# Tuning a Minibinder Against the SUI1 Homolog

The target was the protein translation factor SUI1 homolog: MADICTICGLPRDICTCGAMSKEEQKIIIYTQIGRFKKKITIISGLDPKQVDLRDLQKTLKMRLACGGTVKKDEIWLQGEHKEKVRHILVEEGFKKESIEVR

The starting design was a helical minibinder of 78 residues: SNEEEIEDAVDVITGDAMPIIKANEKAEKELKRLLRKLVAANGGDLDKVYAKGSKAIKENKDDKKALIAAIRKLIEAS

Backbone model:
């Protein structure tokens, strides 16, 4: 078997060592007041090596029908969307325990 | 930077327009392009552009083509 994990001995397609050895993403969702006194929802703690930020931003903007952009590995969304964002991230495969809504 | 402040303002106004343009990427890109031109046409005065953009959005709530046309008119009127 050419594709065996050298740590746990399982085939790599069922190996969970990657999940254990990668630091758990701590995703923080919060709001702040932006330019022109508008509310902004910010998704912080995303790892661009593991998450396609452009694609995630497109999904969020489509689902929420809001404006948004990527700034320095964060996703900035116009409006107050903290709980809706948490729900969408879980649907997209993020672990619920990895998400903190502040 | 001046460029960053312009983009922030453009992003806010575009976000206010999203109920009108929805998830239409072409309309979003065109609106941002026009808003950057509106900033230049108003000498970089971001408060003035925000006021003009907000009025155009309120006046054209159900018609993205009308919104885009209104922004073009504002550029030409400067």
């Amino acid at each position: 078997m050419a594709d065996i994990c050298t740590i746990c001995g399982l085939p790599r397609d069922i190996c969970t060592c990657g999940a254990m050895s990668k630091e758990e993403q701590k995703i923080i969702i919060y709001t702040q007041i932006g330019r022109f006194k508008k509310k902004i929802t910010i998704i912080s703690g995303l790892d661009p090596k593991q998450v396609d930020l452009r694609d995630l931003q497109k999904t969020l903007k489509m689902r929420l029908a809001c404006g948004g952009t990527v700034k320095k590995d964060e996703i900035w969304l116009q409006g107050e969307h903290k709980e809706k964002v948490r729900h969408i991230l879980v649907e997209e495969g993020f672990k619920k325990e990895s998400i903190e809504v502040r | 930077s001046n460029e960053e402040e312009i983009e922030d303002a453009v992003d806010v106004i575009t976000g206010d327009a999203m109920p009108i343009i929805k998830a239409n990427e072409k309309a979003e890109k065109e609106l941002k392009r026009l808003l950057r031109k509106l900033v230049a046409a108003n000498g970089g005065d971001l408060d003035k552009v925000y006021a003009k953009g907000s009025k155009a959005i309120k006046e054209n709530k159900d018609d993205k083509k009308a919104l885009i046309a209104a922004i073009r008119k504002l550029i030409e009127a400067s």

The site on the target combined exposed nonpolar side chains with positively charged ones. Binder residues A9, V12 and Y50 gathered around F36, on a target loop, while binder M18 and A23 lay against target C66 and M62. The binder's acidic D8, D16, E25 and E28 formed salt bridges with target K71, K38, K58 and K61, respectively.

All structures and binding changes described here were predicted by computation, and none was checked by experiment. Each mutant was made from, and compared with, the best design up to that point, called the parent sequence.

## 1. V12→H

In comparison to the parent sequence, the binder carrying V12→H showed a predicted loss of affinity. The valine, on helix 1, had nestled against target F36 and K38, whereas the histidine mutant could not be placed reliably on the target. A larger, polar ring probably suited this spot less well than a compact hydrocarbon, and valine was kept.

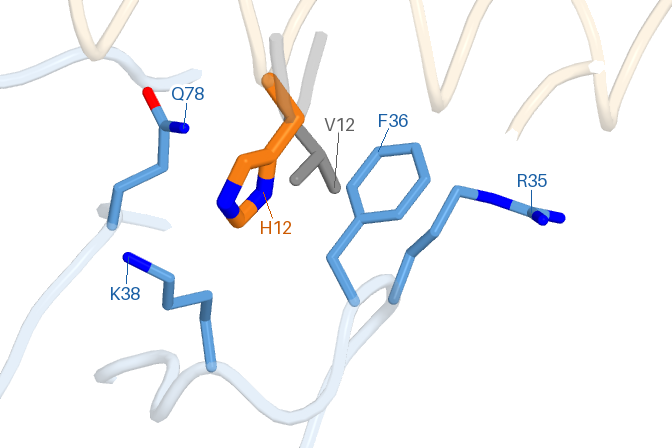
The V12→H swap, with the old side chain in gray, the new one in orange, and target R35, F36, K38 and Q78 in blue. In every panel, a dashed line is a polar contact in that particular model; a bond that most other predictions lack is treated as absent in the text.

## 2. L46→R

When L46→R was introduced, the modelled complex was weaker. Both side chains, on helix 3, only grazed target R35 and F36, but with arginine the binder shifted and its D8 lost the salt bridge to target K71. A longer side chain, bringing positive charge near target R35, may have nudged the binder out of position. Leucine stayed.

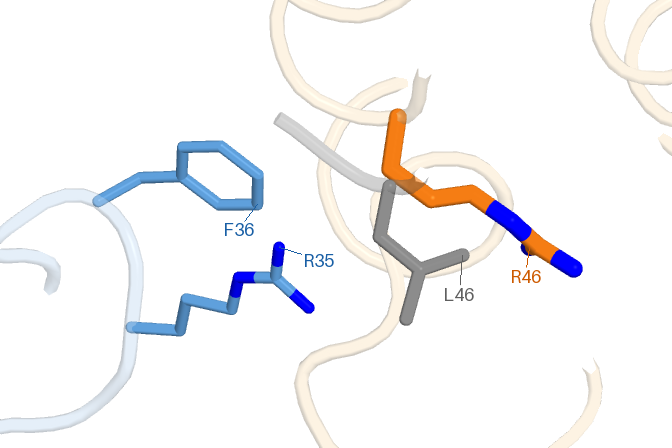
The L46→R swap beside target R35 and F36.

## 3. A9→L

Set against the parent sequence, A9→L was predicted to bind more weakly. Leucine rested against target F36 from helix 1 just as alanine had, so the contacts alone did not explain the loss. The space beside the ring may have suited only a small side chain. The swap was dropped.

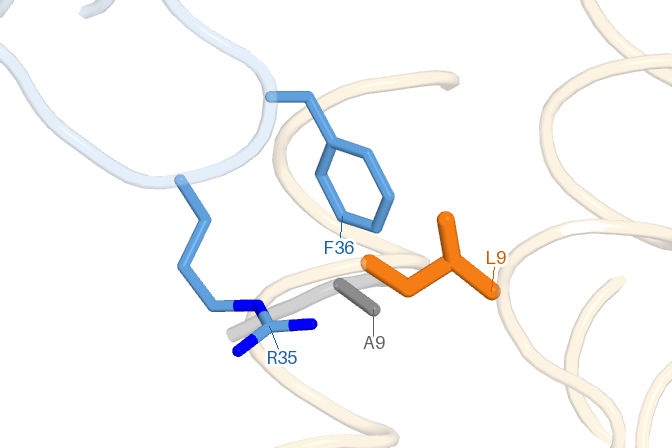
The A9→L swap with target R35 and F36.

## 4. M18→L

The M18→L swap made no appreciable change in predicted binding. Like methionine, leucine at this helix 1 position lay against target C66. Elsewhere, binder D11 gained a backbone hydrogen bond with target Q78, and binder Y50 lost its hydrogen bond to target K38. Two nonpolar side chains of similar size apparently did much the same job, and the parent sequence was retained.

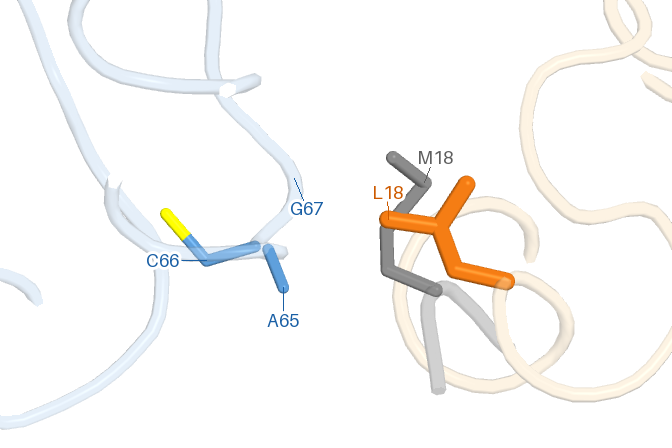
The M18→L swap near target A65, C66 and G67.

## 5. D11→H and V12→M

The form of the binder with D11→H and V12→M was predicted to grip the target far less tightly. On helix 1, D11 had only brushed target T69 and Q78, while V12 had sat against target F36 and K38. The mutant had no dependable bound arrangement. Crowding at position 12 would agree with mutant 1, but the two effects could not be separated, and neither swap was kept.

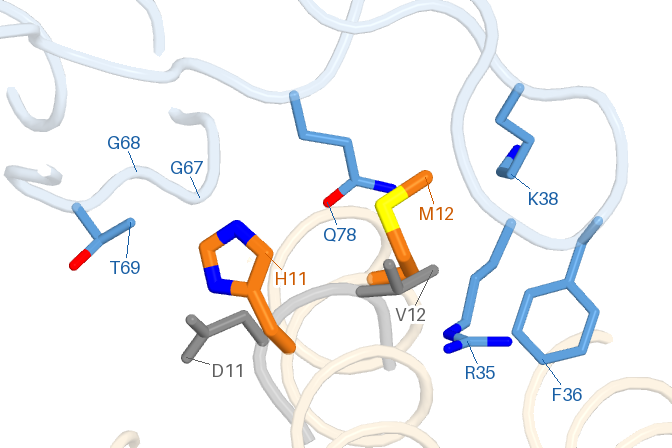
The D11→H and V12→M swaps among target residues including F36, K38, T69 and Q78.

## 6. D11→N and N42→S

Compared with the parent sequence, the binder carrying D11→N and N42→S showed about the same computed affinity. Asparagine at position 11 remained at the fringe of target T69 and Q78, and position 42, on helix 2, made no lasting target contact with either side chain. The charge of D11 therefore seemed to matter little in this background. The parent sequence stood.

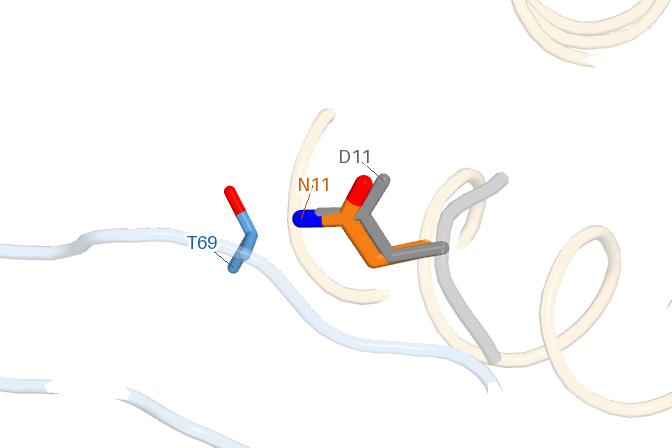
The D11→N swap next to target T69.

## 7. D11→N and V12→D

When D11→N and V12→D were introduced together, the predicted complex was far weaker. The fit of valine against target F36 and K38 gave way to an uncertain placement of the binder. Because D11→N had been tolerated in mutant 6, V12→D was the likelier cause: a carboxylate is costly to pull out of water and press against a nonpolar ring. Both swaps were discarded.

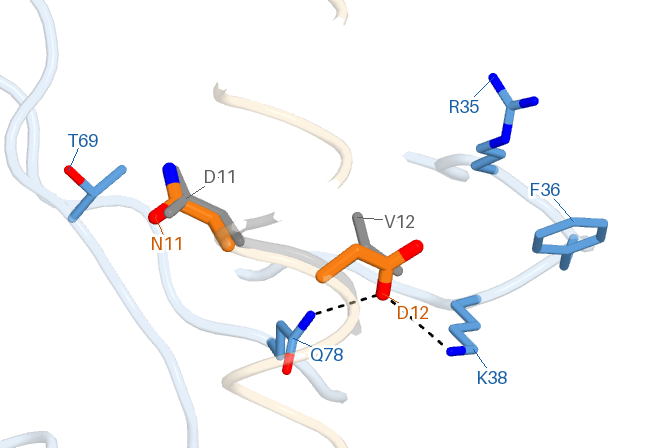
The D11→N and V12→D swaps with target R35, F36, K38, T69 and Q78.

## 8. A9→Y

Relative to the parent sequence, A9→Y gave weaker predicted binding. Alanine had tucked its methyl group against target F36, but with tyrosine the binder's position was in doubt. Aromatic rings can stack well if they have room, and this result, like that for leucine, suggested there was little. Alanine remained.

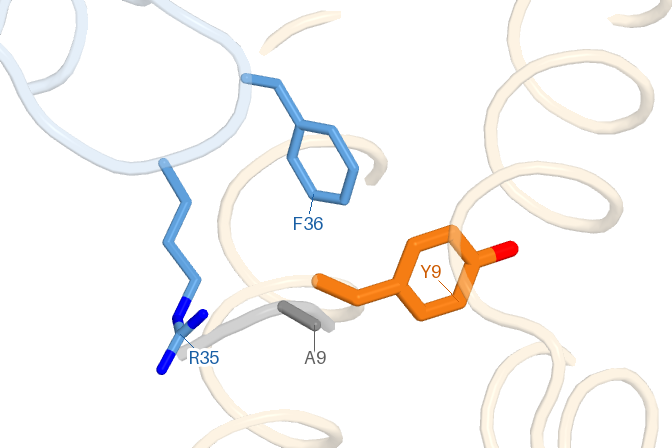
The A9→Y swap beside target R35 and F36.

## 9. M18→F

The M18→F swap produced a far better binder in the prediction. Methionine had leaned on target C66, whereas phenylalanine spread across target K61, M62, A65, C66 and G67. Along the same helix, binder D11 gained a salt bridge with target K71, and binder D16 gained hydrogen bonding to target Q78, partly through the backbone.

Since leucine had made little difference here, nonpolar character alone seemed insufficient. The broad, flat ring probably filled the space between the target's helix and loop and helped seat helix 1. This mutant became the parent sequence.

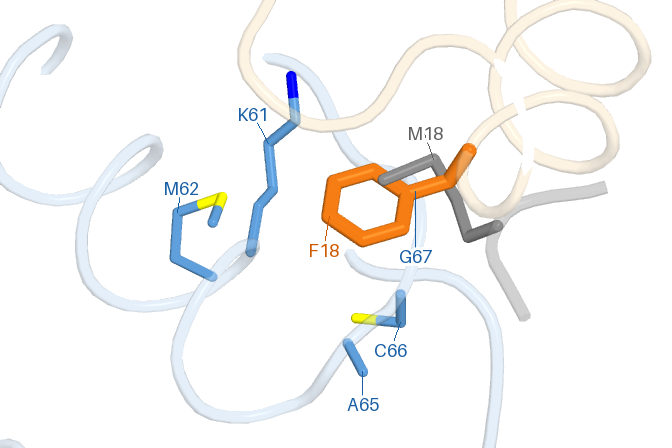
The M18→F swap with target K61, M62, A65, C66 and G67.

## 10. Y50→L

The Y50→L form was expected to hold the target far less tightly. From helix 3, tyrosine had lain against target F36 and K38 and hydrogen-bonded to the lysine, but leucine reached only F36. Binder V12 also lost touch with target F36, and binder D16 lost a hydrogen bond to target Q78. New contacts from binder D8 to target R35 and binder L46 to target F36 evidently did not compensate. Tyrosine was kept, its reach and hydroxyl group both probably being useful.

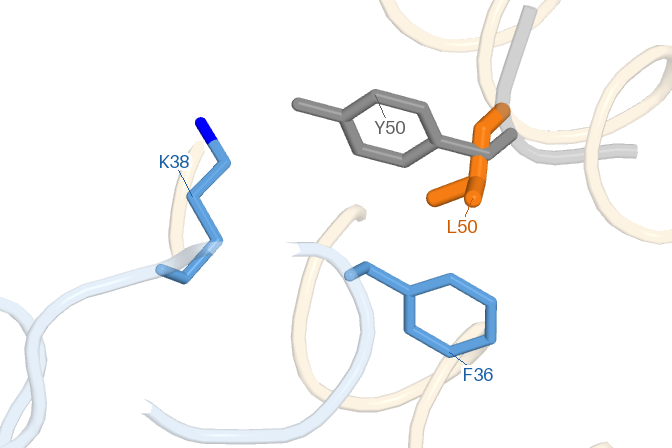
The Y50→L swap near target F36 and K38.

## 11. L46→W

In comparison to the parent sequence, the binder carrying L46→W showed a large loss of predicted affinity. Tryptophan pressed against target R35 and F36, which leucine had scarcely reached, and binder D8 also met target R35. However, binder D16 lost a hydrogen bond to target Q78. As with arginine, a larger residue here may have disturbed the fit elsewhere, despite the added contact. The swap was not carried forward.

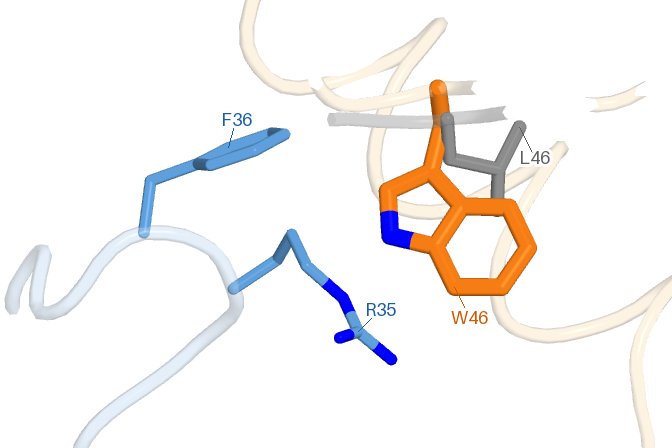
The L46→W swap with target R35 and F36.

## 12. E25→Q and K32→L

With E25→Q and K32→L introduced, the computed complex was weaker. Both lay on helix 2. Glutamine gave up the salt bridge and close contact that glutamate had made with target K58, and leucine lost the lysine's faint contact with target T69. The missing charge pair was a plausible cause, although neither swap was tested alone. Both were dropped.

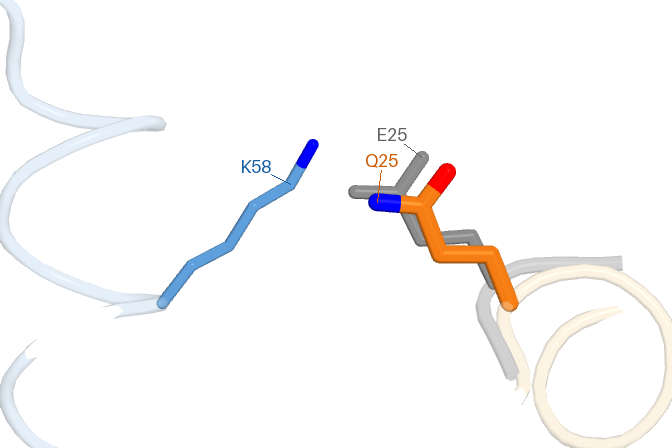
The E25→Q swap next to target K58.

## 13. A9→K

Against the parent sequence, A9→K was predicted to be far weaker. Alanine had fitted against target F36, but no trustworthy complex emerged with lysine. Leucine, tyrosine and lysine differ widely in chemistry, so their shared bulk was the simplest explanation for their losses. Positive charge near a basic stretch of the target may have added to the cost. Alanine again stayed.

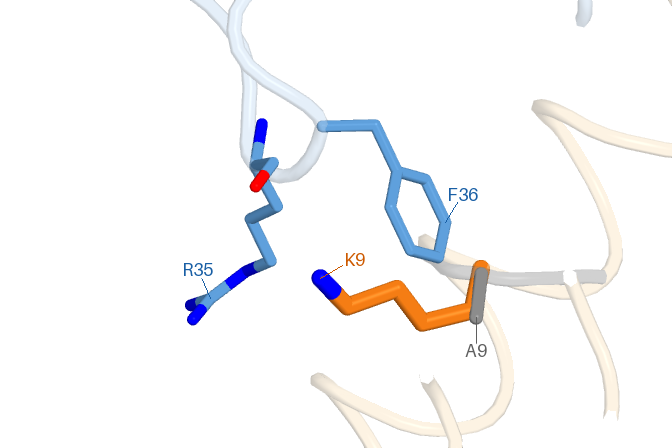
The A9→K swap near target R35 and F36.

## 14. E28→D

The E28→D swap yielded a better predicted binder. Shortening this helix 2 side chain removed its salt bridge with target K61 and left only a glancing contact, while binder K32 gained a hydrogen bond to target T69. Exposed salt bridges often contribute little because water competes for both partners, and the shorter residue may have let the helix settle more favorably. The mutant became the parent sequence, now carrying F18 and D28.

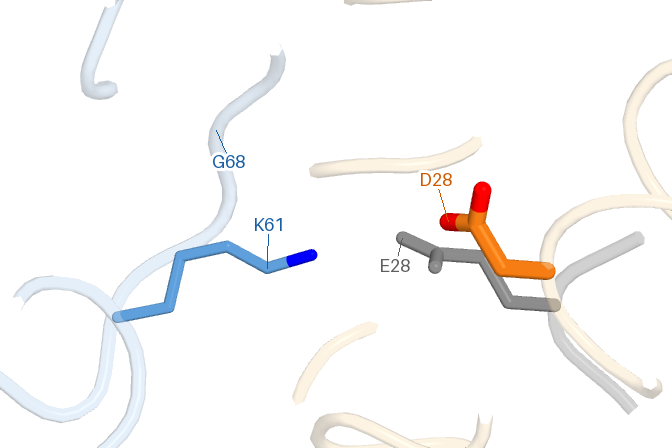
The E28→D swap with target K61 and G68.

## 15. D16→A

The D16→A form gripped the target far less tightly in the prediction. Aspartate, on helix 1, had formed a salt bridge with target K38 and hydrogen bonds with target Q78, whereas alanine merely skimmed Q78. Binder Y50 also lost its hold on target K38, suggesting that the aspartate had kept this flexible lysine in place. Binder D28 gained a salt bridge with target K61, but that did not offset the loss. D16 was retained.

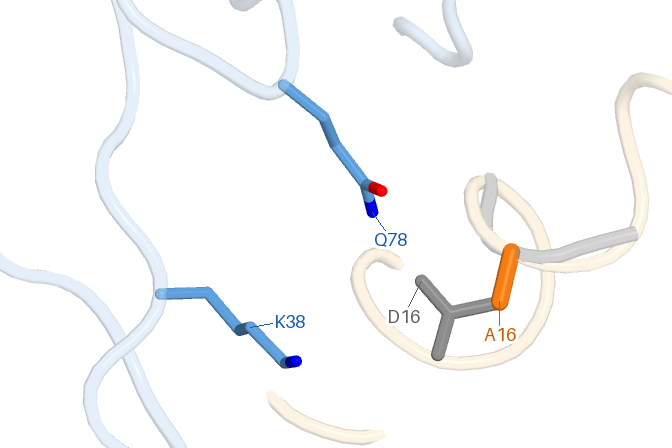
The D16→A swap beside target K38 and Q78.

## 16. E5→D and G15→A

Compared with the parent sequence, the binder carrying E5→D and G15→A showed a gain in predicted affinity. Both lay on helix 1. Glutamate had simply rested against target R35, and aspartate added a salt bridge and a backbone hydrogen bond to that contact. Alanine settled against target G67 and Q78, which glycine had hardly met, though binder V12 and D16 lost backbone hydrogen bonds with Q78.

Better charge pairing, the filling of a small gap and alanine's greater preference for helices could each have helped, so neither swap could take the credit alone. Both entered the parent sequence.

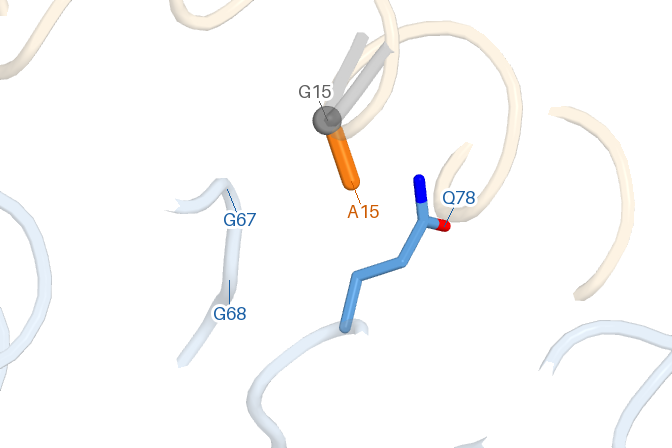
The G15→A swap with target G67, G68 and Q78.

## 17. D5→E and D8→G

When D5→E and D8→G were introduced, the modelled complex was far weaker. These helix 1 aspartates had formed salt bridges with target R35 and K71, respectively, and without them the binder could not be positioned with any certainty. Earlier parents had tolerated E5, which cast suspicion on D8→G, a swap that removed a charge and may have loosened the helix. Its effect was not isolated, however, and neither swap was kept.

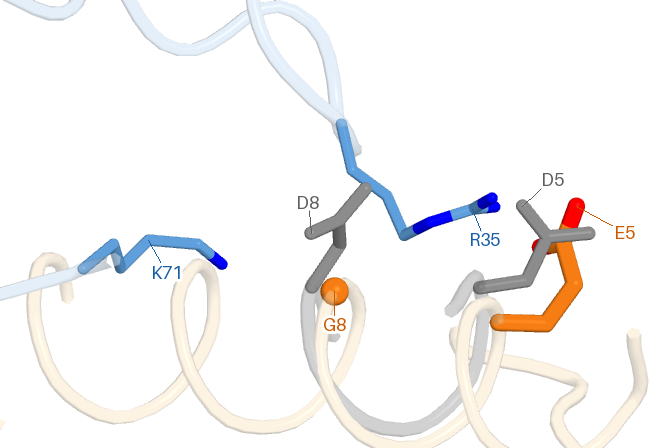
The D5→E and D8→G swaps, laid onto the parent's bound position, with target R35 and K71.

## What the target wants from a binder

The best design was mutant 16, which carried E5→D, G15→A, M18→F and E28→D. It was predicted to bind far better than the starting design, and its interface was modelled with confidence.

Its sequence was: SNEEDIEDAVDVITADAFPIIKANEKADKELKRLLRKLVAANGGDLDKVYAKGSKAIKENKDDKKALIAAIRKLIEAS

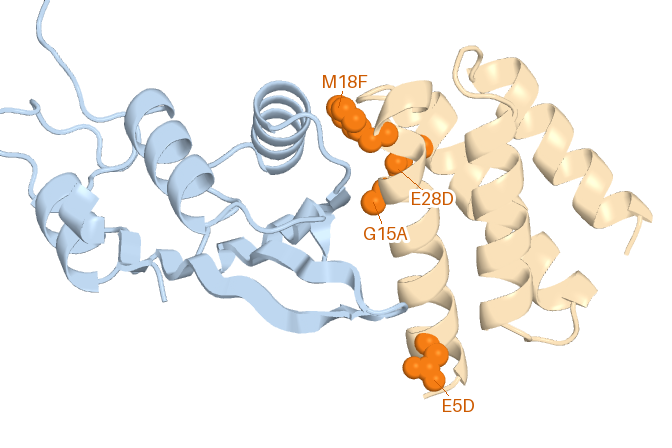
The whole final complex, with the target in pale blue, the binder in pale orange and the side chains that differ from the start as orange spheres.

The predictions favored an interface carried mainly by helix 1, with nonpolar side chains matched to the available space. Around target F36, they preferred a small alanine at binder position 9, a compact valine at 12 and a tyrosine at 50 that could also hydrogen-bond to target K38. Binder position 18 gained greatly from an aromatic ring against the target surface from K61 to G67, and alanine at 15, introduced together with D5, fitted against target G67 and Q78.

Around these contacts, the favored design met the target's positive charges with acids: binder D5 with target R35, binder D8 and D11 with target K71, binder D16 with target K38, and binder E25 with target R54 and K58. The evidence was clearest for D16, which also hydrogen-bonded to target Q78. Binder position 28 did better with a short aspartate even without its salt bridge, in a design where binder K32 hydrogen-bonded to target T69.

The predictions disfavored larger residues at binder positions 9 and 46, bulky or charged ones at 12, leucine in place of Y50, and loss of the acid at 16. Removing the acids at 8 and 25 also looked unfavorable, although that evidence came only from paired swaps.